# Nanobody variants against a helix and strand edge of S-adenosylmethionine decarboxylase

The nanobody covered a patch where a helix ran through a short loop into a strand, on S-adenosylmethionine decarboxylase from Bacteroidota. This surface offered an exposed leucine, acidic side chains and stretches of backbone available for hydrogen bonding. All structures and binding effects described here came from computation, not from measurement.

Target sequence: MEHITPQHKSVTAHIYSLRLWIKTIEPEYLKETFDKLLSSTEFHVLNFSEYFFPVQGYTAIWLLAESHLAIHTFPQNGWCYIELSGCNKDKTNLFREQVGLMDFEIKWETPEMTESSPGDS

Starting nanobody: EVQLVESGGGLVQPGRSLTLSCAASGFTISNVVLGWYRQAPGKQRELVAAIGESSTLYADSVKGRFTISRDNAKNSIYLQMNSLRPEDTALYYCAARLEEGTFSLLYWGQGTQVTVSS

Predicted starting complex, target first:
Amino acid sequence: MEHITPQHKSVTAHIYSLRLWIKTIEPEYLKETFDKLLSSTEFHVLNFSEYFFPVQGYTAIWLLAESHLAIHTFPQNGWCYIELSGCNKDKTNLFREQVGLMDFEIKWETPEMTESSPGDS
Amino acid sequence: EVQLVESGGGLVQPGRSLTLSCAASGFTISNVVLGWYRQAPGKQRELVAAIGESSTLYADSVKGRFTISRDNAKNSIYLQMNSLRPEDTALYYCAARLEEGTFSLLYWGQGTQVTVSS
């Protein structure tokens, strides 16, 4: 008697990454801005951590249900580095589009969102 | 020459509606991120609504009352403002995010005044 089971879909882990610089460094503005962007793009924030370096700047990380958002400021040049990763392509694309709506200068490290999985090399 | 020209502002009573228009020239708006921003007296400029290729974004204070739209054939965006309140009184700016190499820059219109007063 042949056993027929439901086929399990292969689960492939994909990470979508976005890296950019923005020309603004004030910590309260940055926290407020990214809290709103994560909410509007429906990233689920699990935890938040931050640290103030007296000379070298401000560092913050949002732990997300899917991975993280991290920011680092560099007061000497006035730039903030941003790294977002997640498992959801559409939310990551939406975040990219919406950060482009903010009133600051942007330099893209990843002009297009990057995709990574364990089978790539 | 990149230009953004806002129109449609004016004086209206609370609870009424206005439609703002922004006509773009010097570039094609398809695939460009554009938005409406406002600045009330004594306050910082804030995002009101924005439209990209696949998404819209609204400030919490205007959700359900304002609608942003795009007409690529007219090279224009619009802001439909319903149920206007006195706190919506501001100078409203149109802006476009344009790419120059790896940098993205915002280009701004001159603004149109909206005054909501009884």
């Amino acid at each position: 008697m042949e056993h027929i089971t439901p086929q399990h879909k292969s689960v492939t882990a994909h990470i979508y990454s976005l890296r950019l610089w923005i020309k603004t460094i004030e910590p309260e503005y940055l926290k407020e801005t990214f809290d709103k962007l994560l909410s509007s793009t429906e990233f689920h924030v699990l935890n938040f951590s931050e640290y103030f370096f007296p000379v070298q700047g401000y560092t913050a990380i949002w732990l997300l249900a899917e991975s993280h958002l991290a920011i680092h400021t560099f007061p000497q040049n006035g730039w903030c580095y941003i790294e977002l990763s997640g498992c959801n392509k559409d939310k990551t694309n939406l975040f990219r589009e919406q950060v482009g709506l903010m009133d600051f200068e942007i330099k893209w490290e990843t002009p297009e969102m990057t995709e990574s999985s364990p089978g790539d090399s | 020459e990149v230009q953004l020209v806002e129109s449609g502002g004016g004086l209206v009573q609370p609870g009424r509606s206005l439609t703002l228009s922004c006509a773009a020239s010097g570039f094609t708006i398809s695939n460009v991120v554009l938005g409406w921003y406002r600045q009330a007296p004594g306050k910082q400029r804030e995002l009101v609504a924005a439209i990209g290729e696949s998404s819209t974004l609204y400030a919490d204070s205007v959700k359900g009352r304002f609608t942003i739209s795009r007409d690529n054939a007219k090279n224009s965006i619009y802001l439909q403002m319903n149920s206007l309140r006195p706190e919506d009184t501001a100078l409203y700016y149109c802006a476009a995010r344009l790419e120059e190499g790896t940098f993205s820059l915002l280009y701004w219109g001159q603004g149109t005044q909206v005054t909501v007063s009884s």

Numbering runs sequentially along each chain and follows no antibody scheme. Target residues are always labelled as such, and all others belong to the binder.

In the starting model, Val33 of CDR1 and Ala50 and Leu57 of CDR2 gathered around target Leu101, while residues 53 to 55 hydrogen-bonded to target Glu97 on the same helix. In CDR3, Arg97 bonded to the backbone of target Gly100, Met102 and Phe104, and Thr102 and Ser104 paired with the strand backbone at target Trp108 and Ile106, respectively. Framework Arg45 formed a salt bridge with target Asp103 in the loop.

## Round 1: Val33 to Trp, Arg97 to His, Phe103 to Tyr

Together, these replacements underperformed the starting design by a wide margin in silico. The variant had no reliable binding pose. Histidine is shorter than arginine and mostly neutral, so it probably could not maintain the bonds to the target backbone, and tryptophan may have crowded target Leu101. The individual effects could not be separated.

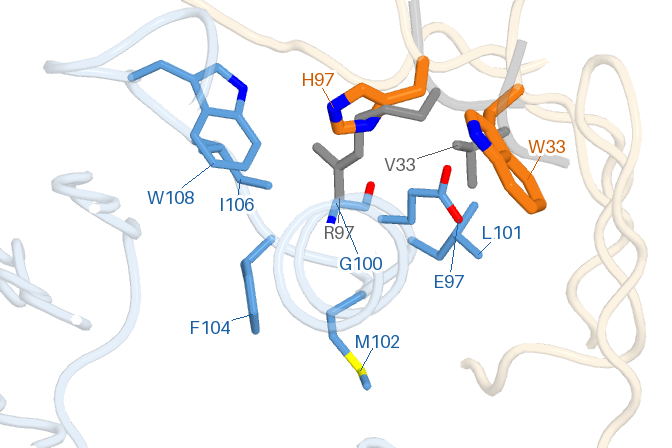
Arg97 to His and Val33 to Trp near target Gly100, Leu101 and Phe104, with old side chains gray, new ones orange and target residues blue. These views use one predicted model apiece and draw its polar contacts as dashes; the description keeps to bonds found in a majority of the models.

## Round 2: Leu106 to Tyr

Tyrosine at this CDR3 position left predicted stability about unchanged and was not kept. Leucine had rested against target Asp103, whereas tyrosine only grazed target Phe104. Elsewhere, Leu47 met target Asp103 and Thr56 bonded to target Gln98, but other contacts disappeared, including the bond from Tyr37 to target Leu101. The gains and losses may have cancelled.

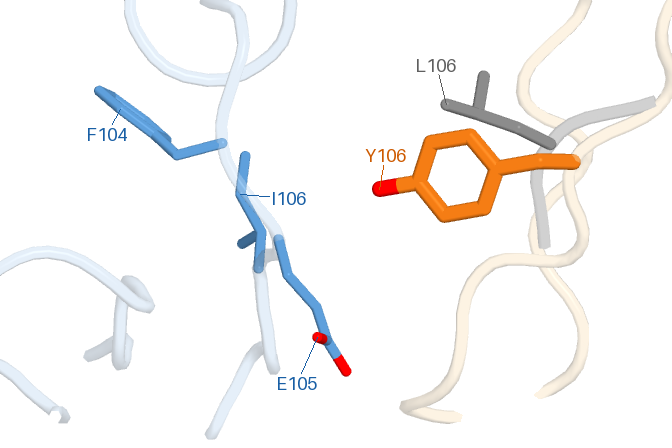
Leu106 to Tyr beside target Phe104 and Glu105, with the old binder laid onto the new pose.

## Round 3: Val33 to Ile, Ser55 to Tyr, Leu57 to His

This combination was predicted to destabilize the complex severely. All three original residues had faced the target helix, and the variant could not be placed with confidence. One plausible cause was the exchange of a small serine, hydrogen-bonded to target Glu97, for a ring that holds its hydroxyl much farther out.

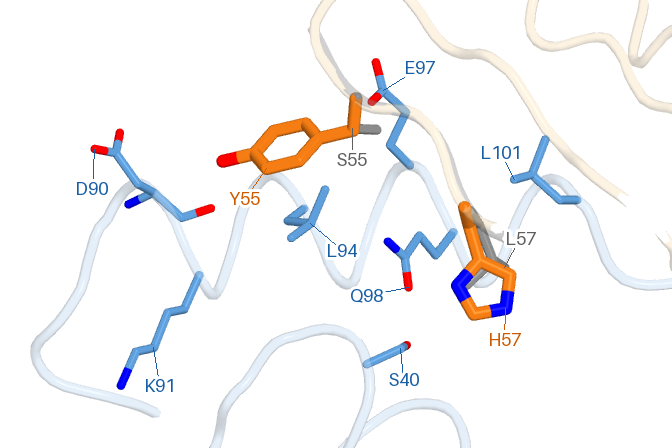
Leu57 to His and Ser55 to Tyr, overlaid on the earlier pose near target Leu94, Glu97, Gln98 and Leu101.

## Round 4: Thr102 to Gly

The glycine variant roughly matched the starting design in silico, so threonine stayed. The backbone hydrogen bond to target Trp108 gave way to a glancing contact with target Lys107. The contacts did not explain why that loss carried no apparent cost.

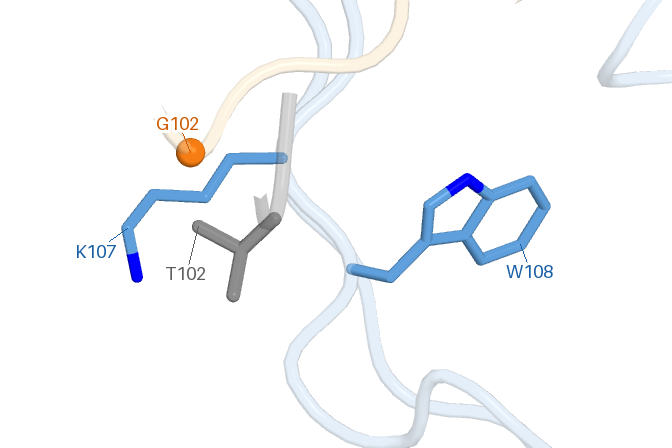
Thr102 to Gly beside target Lys107 and Trp108.

## Round 5: Gly52 to His, Ser54 to Lys, Arg97 to Trp, Phe103 to Trp

A large destabilization was predicted for this set, and no dependable pose emerged. Every replacement added bulk, including two in CDR2 close to target Glu97. Tryptophan also seemed poorly suited to replace Arg97, whose flexible, charged side chain could serve several backbone oxygens at once.

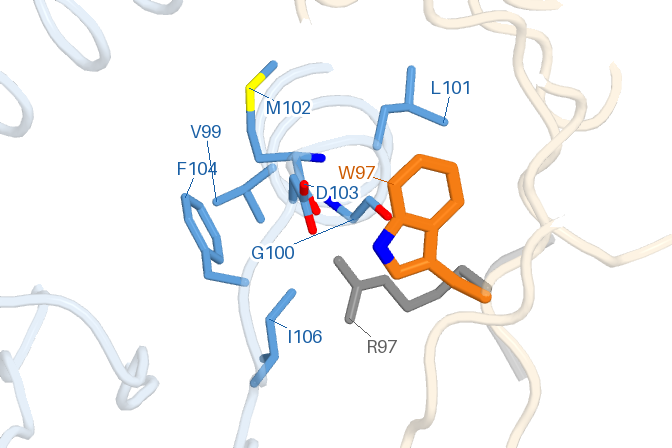
Arg97 to Trp, overlaid on the earlier pose near target Gly100, Met102 and Phe104.

## Round 6: Arg97 to Lys

Lysine performed about as well as arginine in silico and was not adopted. It preserved the bonds to the backbone of target Gly100, Met102 and Phe104, although packing against target Ile106 and some contacts elsewhere were lost. Carbonyl oxygens at the end of a helix generally welcome a positive charge, which may explain why either residue served.

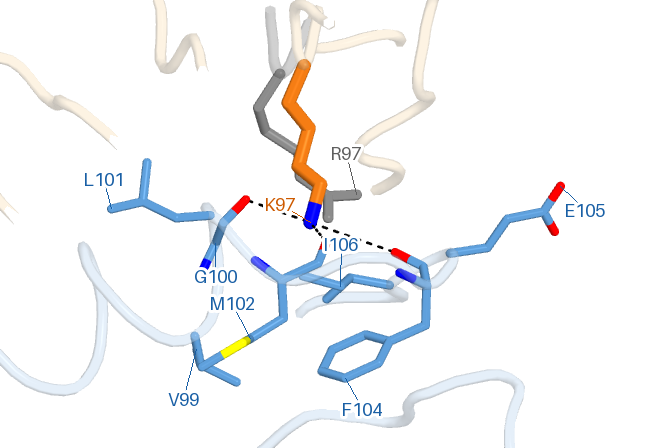
Arg97 to Lys among target Gly100, Met102, Phe104 and Ile106.

## Round 7: Ser54 to Arg, Glu99 to Phe, Phe103 to Leu, Leu106 to Tyr

This variant underperformed the best design so far in silico, and its placement was uncertain. Phe103 had lain against target Trp79, Glu105 and Lys107, Ser54 had bonded to target Glu97, and Glu99 had only brushed target Trp108. Since Tyr106 alone had been neutral, the cost probably involved the other replacements.

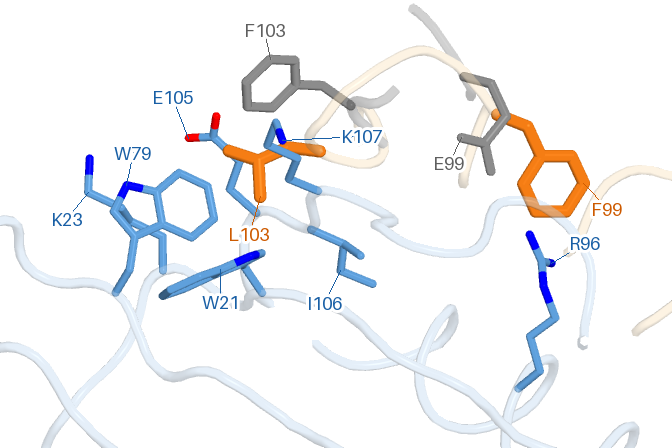
Phe103 to Leu and Glu99 to Phe, overlaid on the earlier pose near target Trp79, Glu105 and Lys107.

## Round 8: Leu57 to Asp

Aspartate alone was predicted to destabilize the complex. Leucine had covered target Gln98 and Leu101, and the variant yielded no trustworthy pose. A short carboxylate probably removed nonpolar cover from target Leu101 while bringing negative charge toward an already acidic surface.

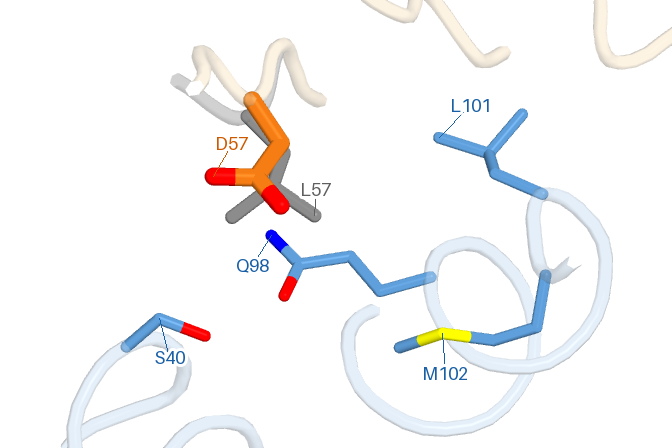
Leu57 to Asp near target Gln98, Leu101 and Met102.

## Round 9: Ser55 to Phe, Arg97 to Phe, Ser104 to Met, Leu105 to Arg

These replacements underperformed heavily in silico, leaving the starting design in place. No clear pose was obtained. The side chains of Ser55, Arg97 and Ser104 had hydrogen-bonded to target Glu97, the backbone around the target loop and target Trp108, respectively. Their nonpolar substitutes presumably could not do the same work.

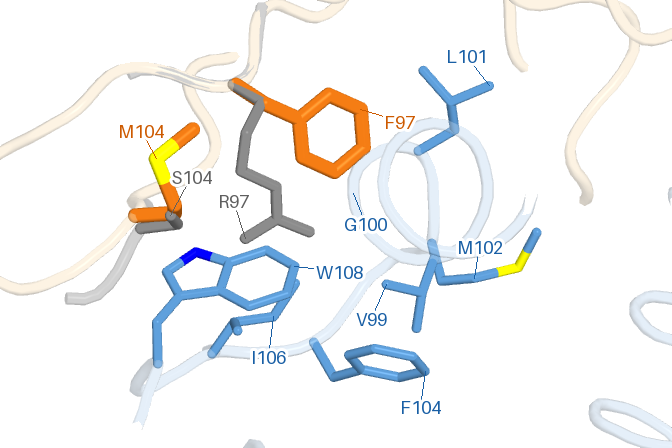
Arg97 to Phe and Ser104 to Met, overlaid on the earlier pose near target Gly100, Phe104, Ile106 and Trp108.

## Round 10: Val33 to Asn, Leu57 to His, Leu106 to Lys

This trio was predicted to stabilize the complex, and the variant became the best design so far. Asn33 stayed against target Leu101 and added a hydrogen bond to the backbone of target Gly100. His57 lay against target Leu101 and Met102, and Lys106 formed a salt bridge with target Asp103, where leucine had merely touched it.

Leu47 and Thr56 also gained contacts, while Tyr37, Ser55 and Phe103 lost some. Better matching of polar groups probably helped, but no single replacement could take the credit.

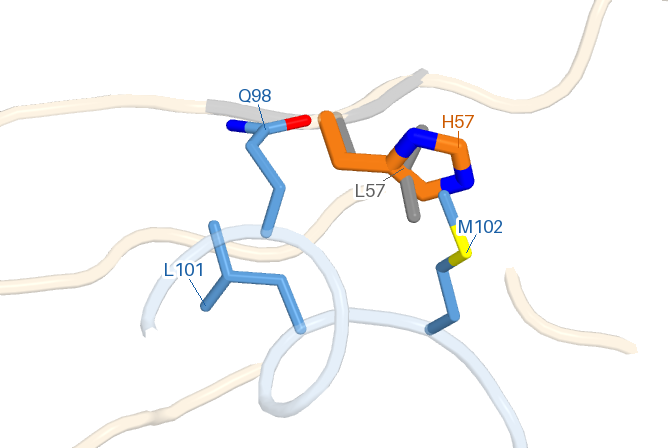
Leu57 to His near target Gln98, Leu101 and Met102, with the old binder laid onto the new pose.

## Round 11: Asn33 to Met, Ala50 to Tyr, Ser55 to Arg

Against the new best design so far, this variant underperformed sharply in silico and had no settled pose. Methionine could not donate the hydrogen bond that Asn33 had made to target Gly100. Tyrosine and arginine may also have overfilled the spaces beside target Leu101 and Glu97.

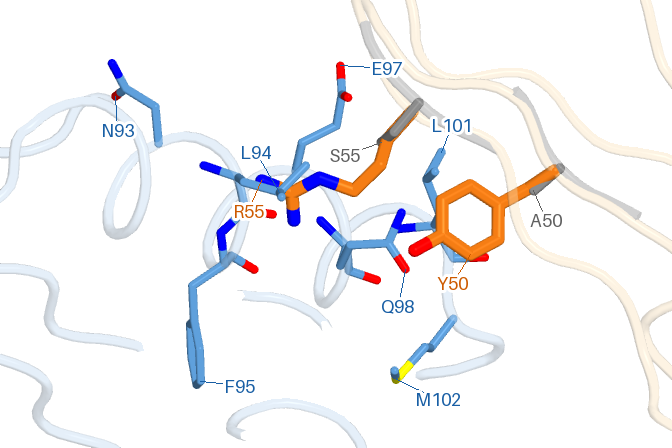
Ser55 to Arg and Ala50 to Tyr, overlaid on the earlier pose near target Glu97, Gln98 and Leu101.

## Round 12: Thr102 to Gly

The glycine variant outperformed the best design so far in silico and was carried forward. Gly102 retained the backbone bond to target Trp108, and Ser104 regained its backbone pairing with target Ile106. The flexibility of glycine may have helped CDR3 settle along the strand. Because the same replacement had been neutral in round 4, any such benefit appeared to depend on the rest of the binder.

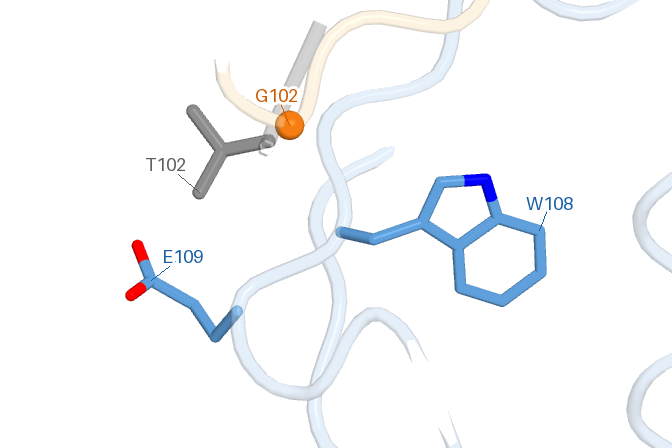
Thr102 to Gly beside target Trp108 and Glu109.

## Round 13: Glu53 to Pro, His57 to Leu, Arg97 to Lys, Lys106 to Tyr

These four replacements were predicted to stabilize the complex, and all were kept. Tyr106 traded the salt bridge for hydrogen bonds to target Asp103 and the backbone of target Phe104. Leu57 covered target Leu101 and Met102, and Lys97 maintained the backbone bonds that arginine had made. Pro53 had no persistent target contact, and the backbone bonds from residues 53 to 55 to target Glu97 were lost.

Removing a negative charge near target Glu97 may have helped. Lys97 and Tyr106 had each been neutral in the starting design, and the source of the gain remained unresolved.

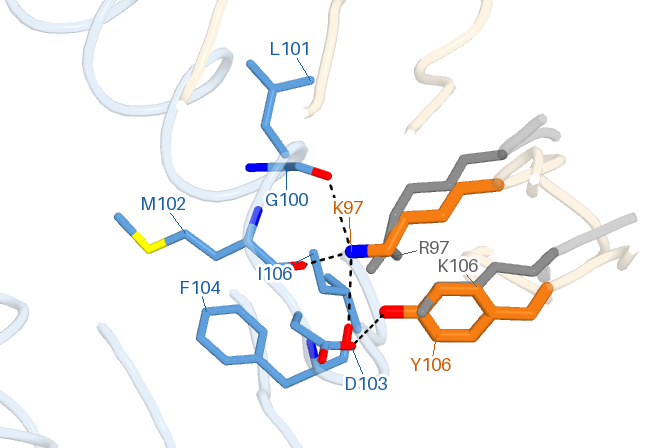
Arg97 to Lys and Lys106 to Tyr near target Gly100, Met102, Asp103 and Phe104.

## Round 14: Glu99 to Asn

Asparagine made no appreciable difference in silico, and Glu99 was retained. In this design, the CDR3 glutamate had hydrogen-bonded to target Trp108, which the shorter asparagine scarcely reached. That bond therefore seemed to contribute little.

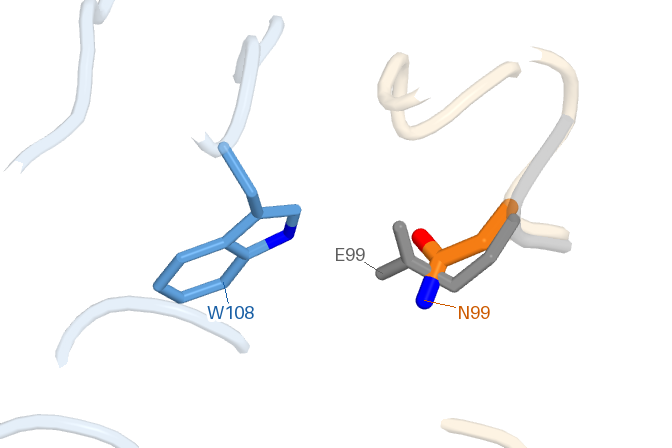
Glu99 to Asn beside target Trp108.

## Round 15: Gly102 to Tyr

Tyrosine was predicted to destabilize the complex and was dropped. It kept the backbone bond to target Trp108 and added packing against target Trp108 and Pro111, so the contacts did not account for the result. A cost to the shape of CDR3 was one possibility.

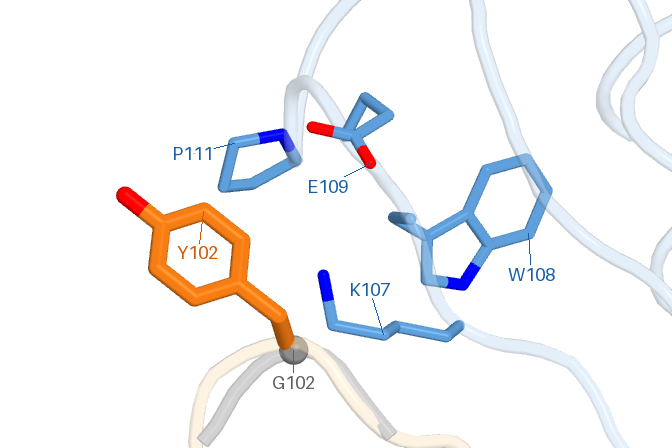
Gly102 to Tyr near target Trp108 and Pro111.

## Round 16: Ala50 to Ile

This single replacement underperformed drastically in silico. The alanine methyl had sat against target Leu101, and with isoleucine the binder could no longer be positioned reliably. The larger, branched side chain most likely occupied space that the target leucine needed.

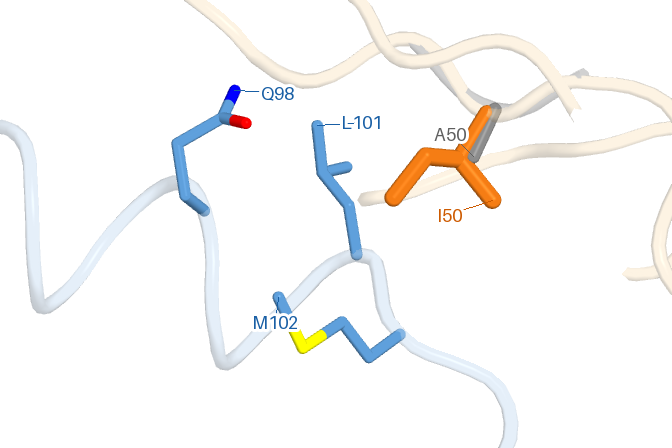
Ala50 to Ile, overlaid on the earlier pose near target Gln98, Leu101 and Met102.

## Round 17: Ser54 to Gly, Ser55 to Ile, Gly102 to Arg, Ser104 to Gly

The prediction for this set was strong destabilization, with no credible pose. Ser54 had bonded to target Glu97, Ser55 to target Glu97 and Gln98, and Ser104 to target Trp108. Removing their hydroxyls may have loosened the hold on helix and strand together, although a contribution from Arg102 could not be excluded.

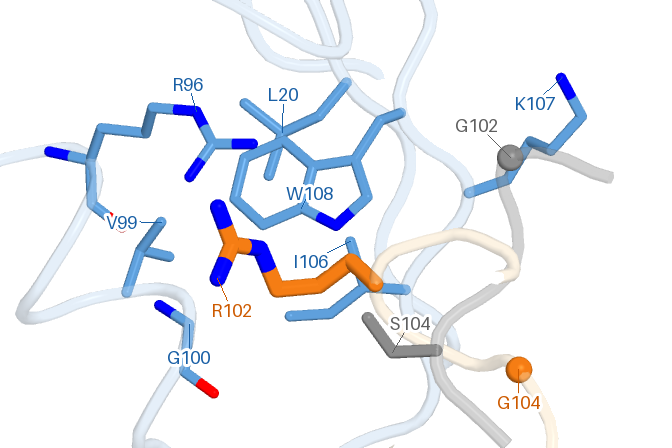
Gly102 to Arg and Ser104 to Gly, overlaid on the earlier pose near target Ile106, Lys107 and Trp108.

## Round 18: Asn33 to Leu, Gly52 to Ile, Gly102 to Asp, Phe103 to Glu

In silico, this variant greatly underperformed the best design so far, and its pose was unresolved. Leucine lacked the amide that had bonded to target Gly100, isoleucine added bulk near target Leu101, and glutamate replaced a ring that had lain against target Trp79 and Lys107. Any of these, or the loss of flexibility at residue 102, could have contributed.

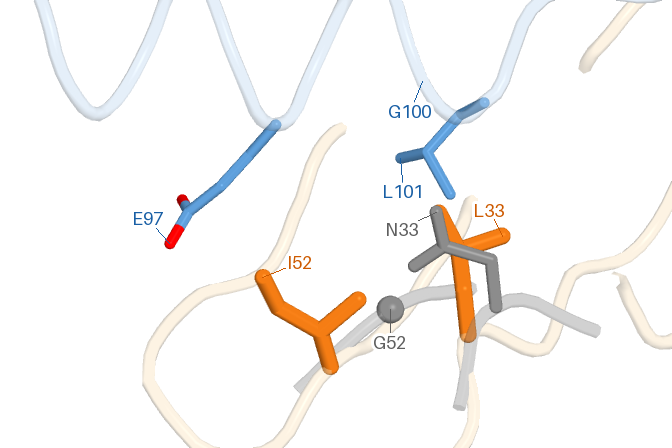
Asn33 to Leu and Gly52 to Ile near target Glu97, Gly100 and Leu101.

## Round 19: Phe103 to Leu

Leucine left predicted stability essentially level, so phenylalanine stayed. The smaller side chain still rested against target Lys107 but no longer reached target Trp79. This suggested that nonpolar contact with the lysine stem was sufficient and the aromatic ring dispensable.

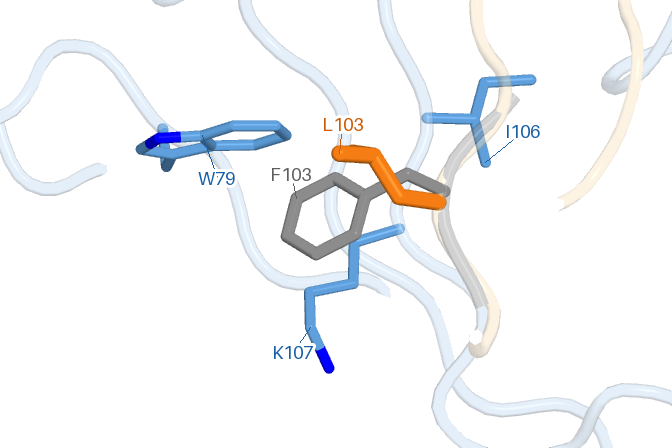
Phe103 to Leu near target Trp79, Ile106 and Lys107.

## The best design overall

The round 13 design ranked highest and far outperformed the start in silico, with a confidently modelled interface. It differed by Val33 to Asn, Glu53 to Pro, Arg97 to Lys, Thr102 to Gly and Leu106 to Tyr, with residue 57 back at leucine. Its framework also took part: Tyr37 and Leu47 lay against target Asp103, and Asp60 formed a salt bridge with target Lys36.

Final nanobody: EVQLVESGGGLVQPGRSLTLSCAASGFTISNVNLGWYRQAPGKQRELVAAIGPSSTLYADSVKGRFTISRDNAKNSIYLQMNSLRPEDTALYYCAAKLEEGGFSLYYWGQGTQVTVSS

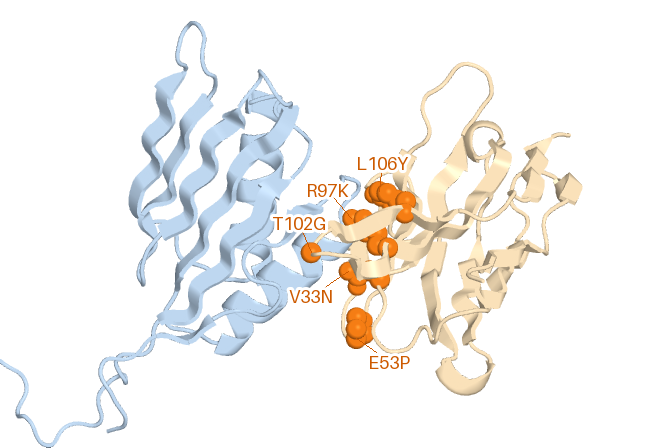
The whole final complex, with the target pale blue, the binder pale orange and side chains that differ from the start as orange spheres.

## What the predictions favored

Around target Leu101, the predictions favored a close fit: a small alanine at binder position 50, leucine or histidine at 57, and an asparagine at 33 that could also reach the target backbone. The clearest things to avoid were bulk at 50 and negative charge at 57, each supported by a single replacement.

At the helix end and loop, they favored lysine or arginine at binder position 97 to bond with the exposed backbone, and the leading designs offered target Asp103 a polar partner at 106. Serines at 54 and 55 suited the helix face at target Glu97 and Gln98. Rings at 97, large residues at 55 and bigger nonpolar residues at 33 appeared only in strongly underperforming variants, though always alongside other replacements.

Along the target strand, the predictions favored backbone pairing through Gly102 and Ser104, with some latitude at binder positions 99 and 103. Tyrosine at 102 was disfavored despite its extra contacts, which suggested keeping that position small.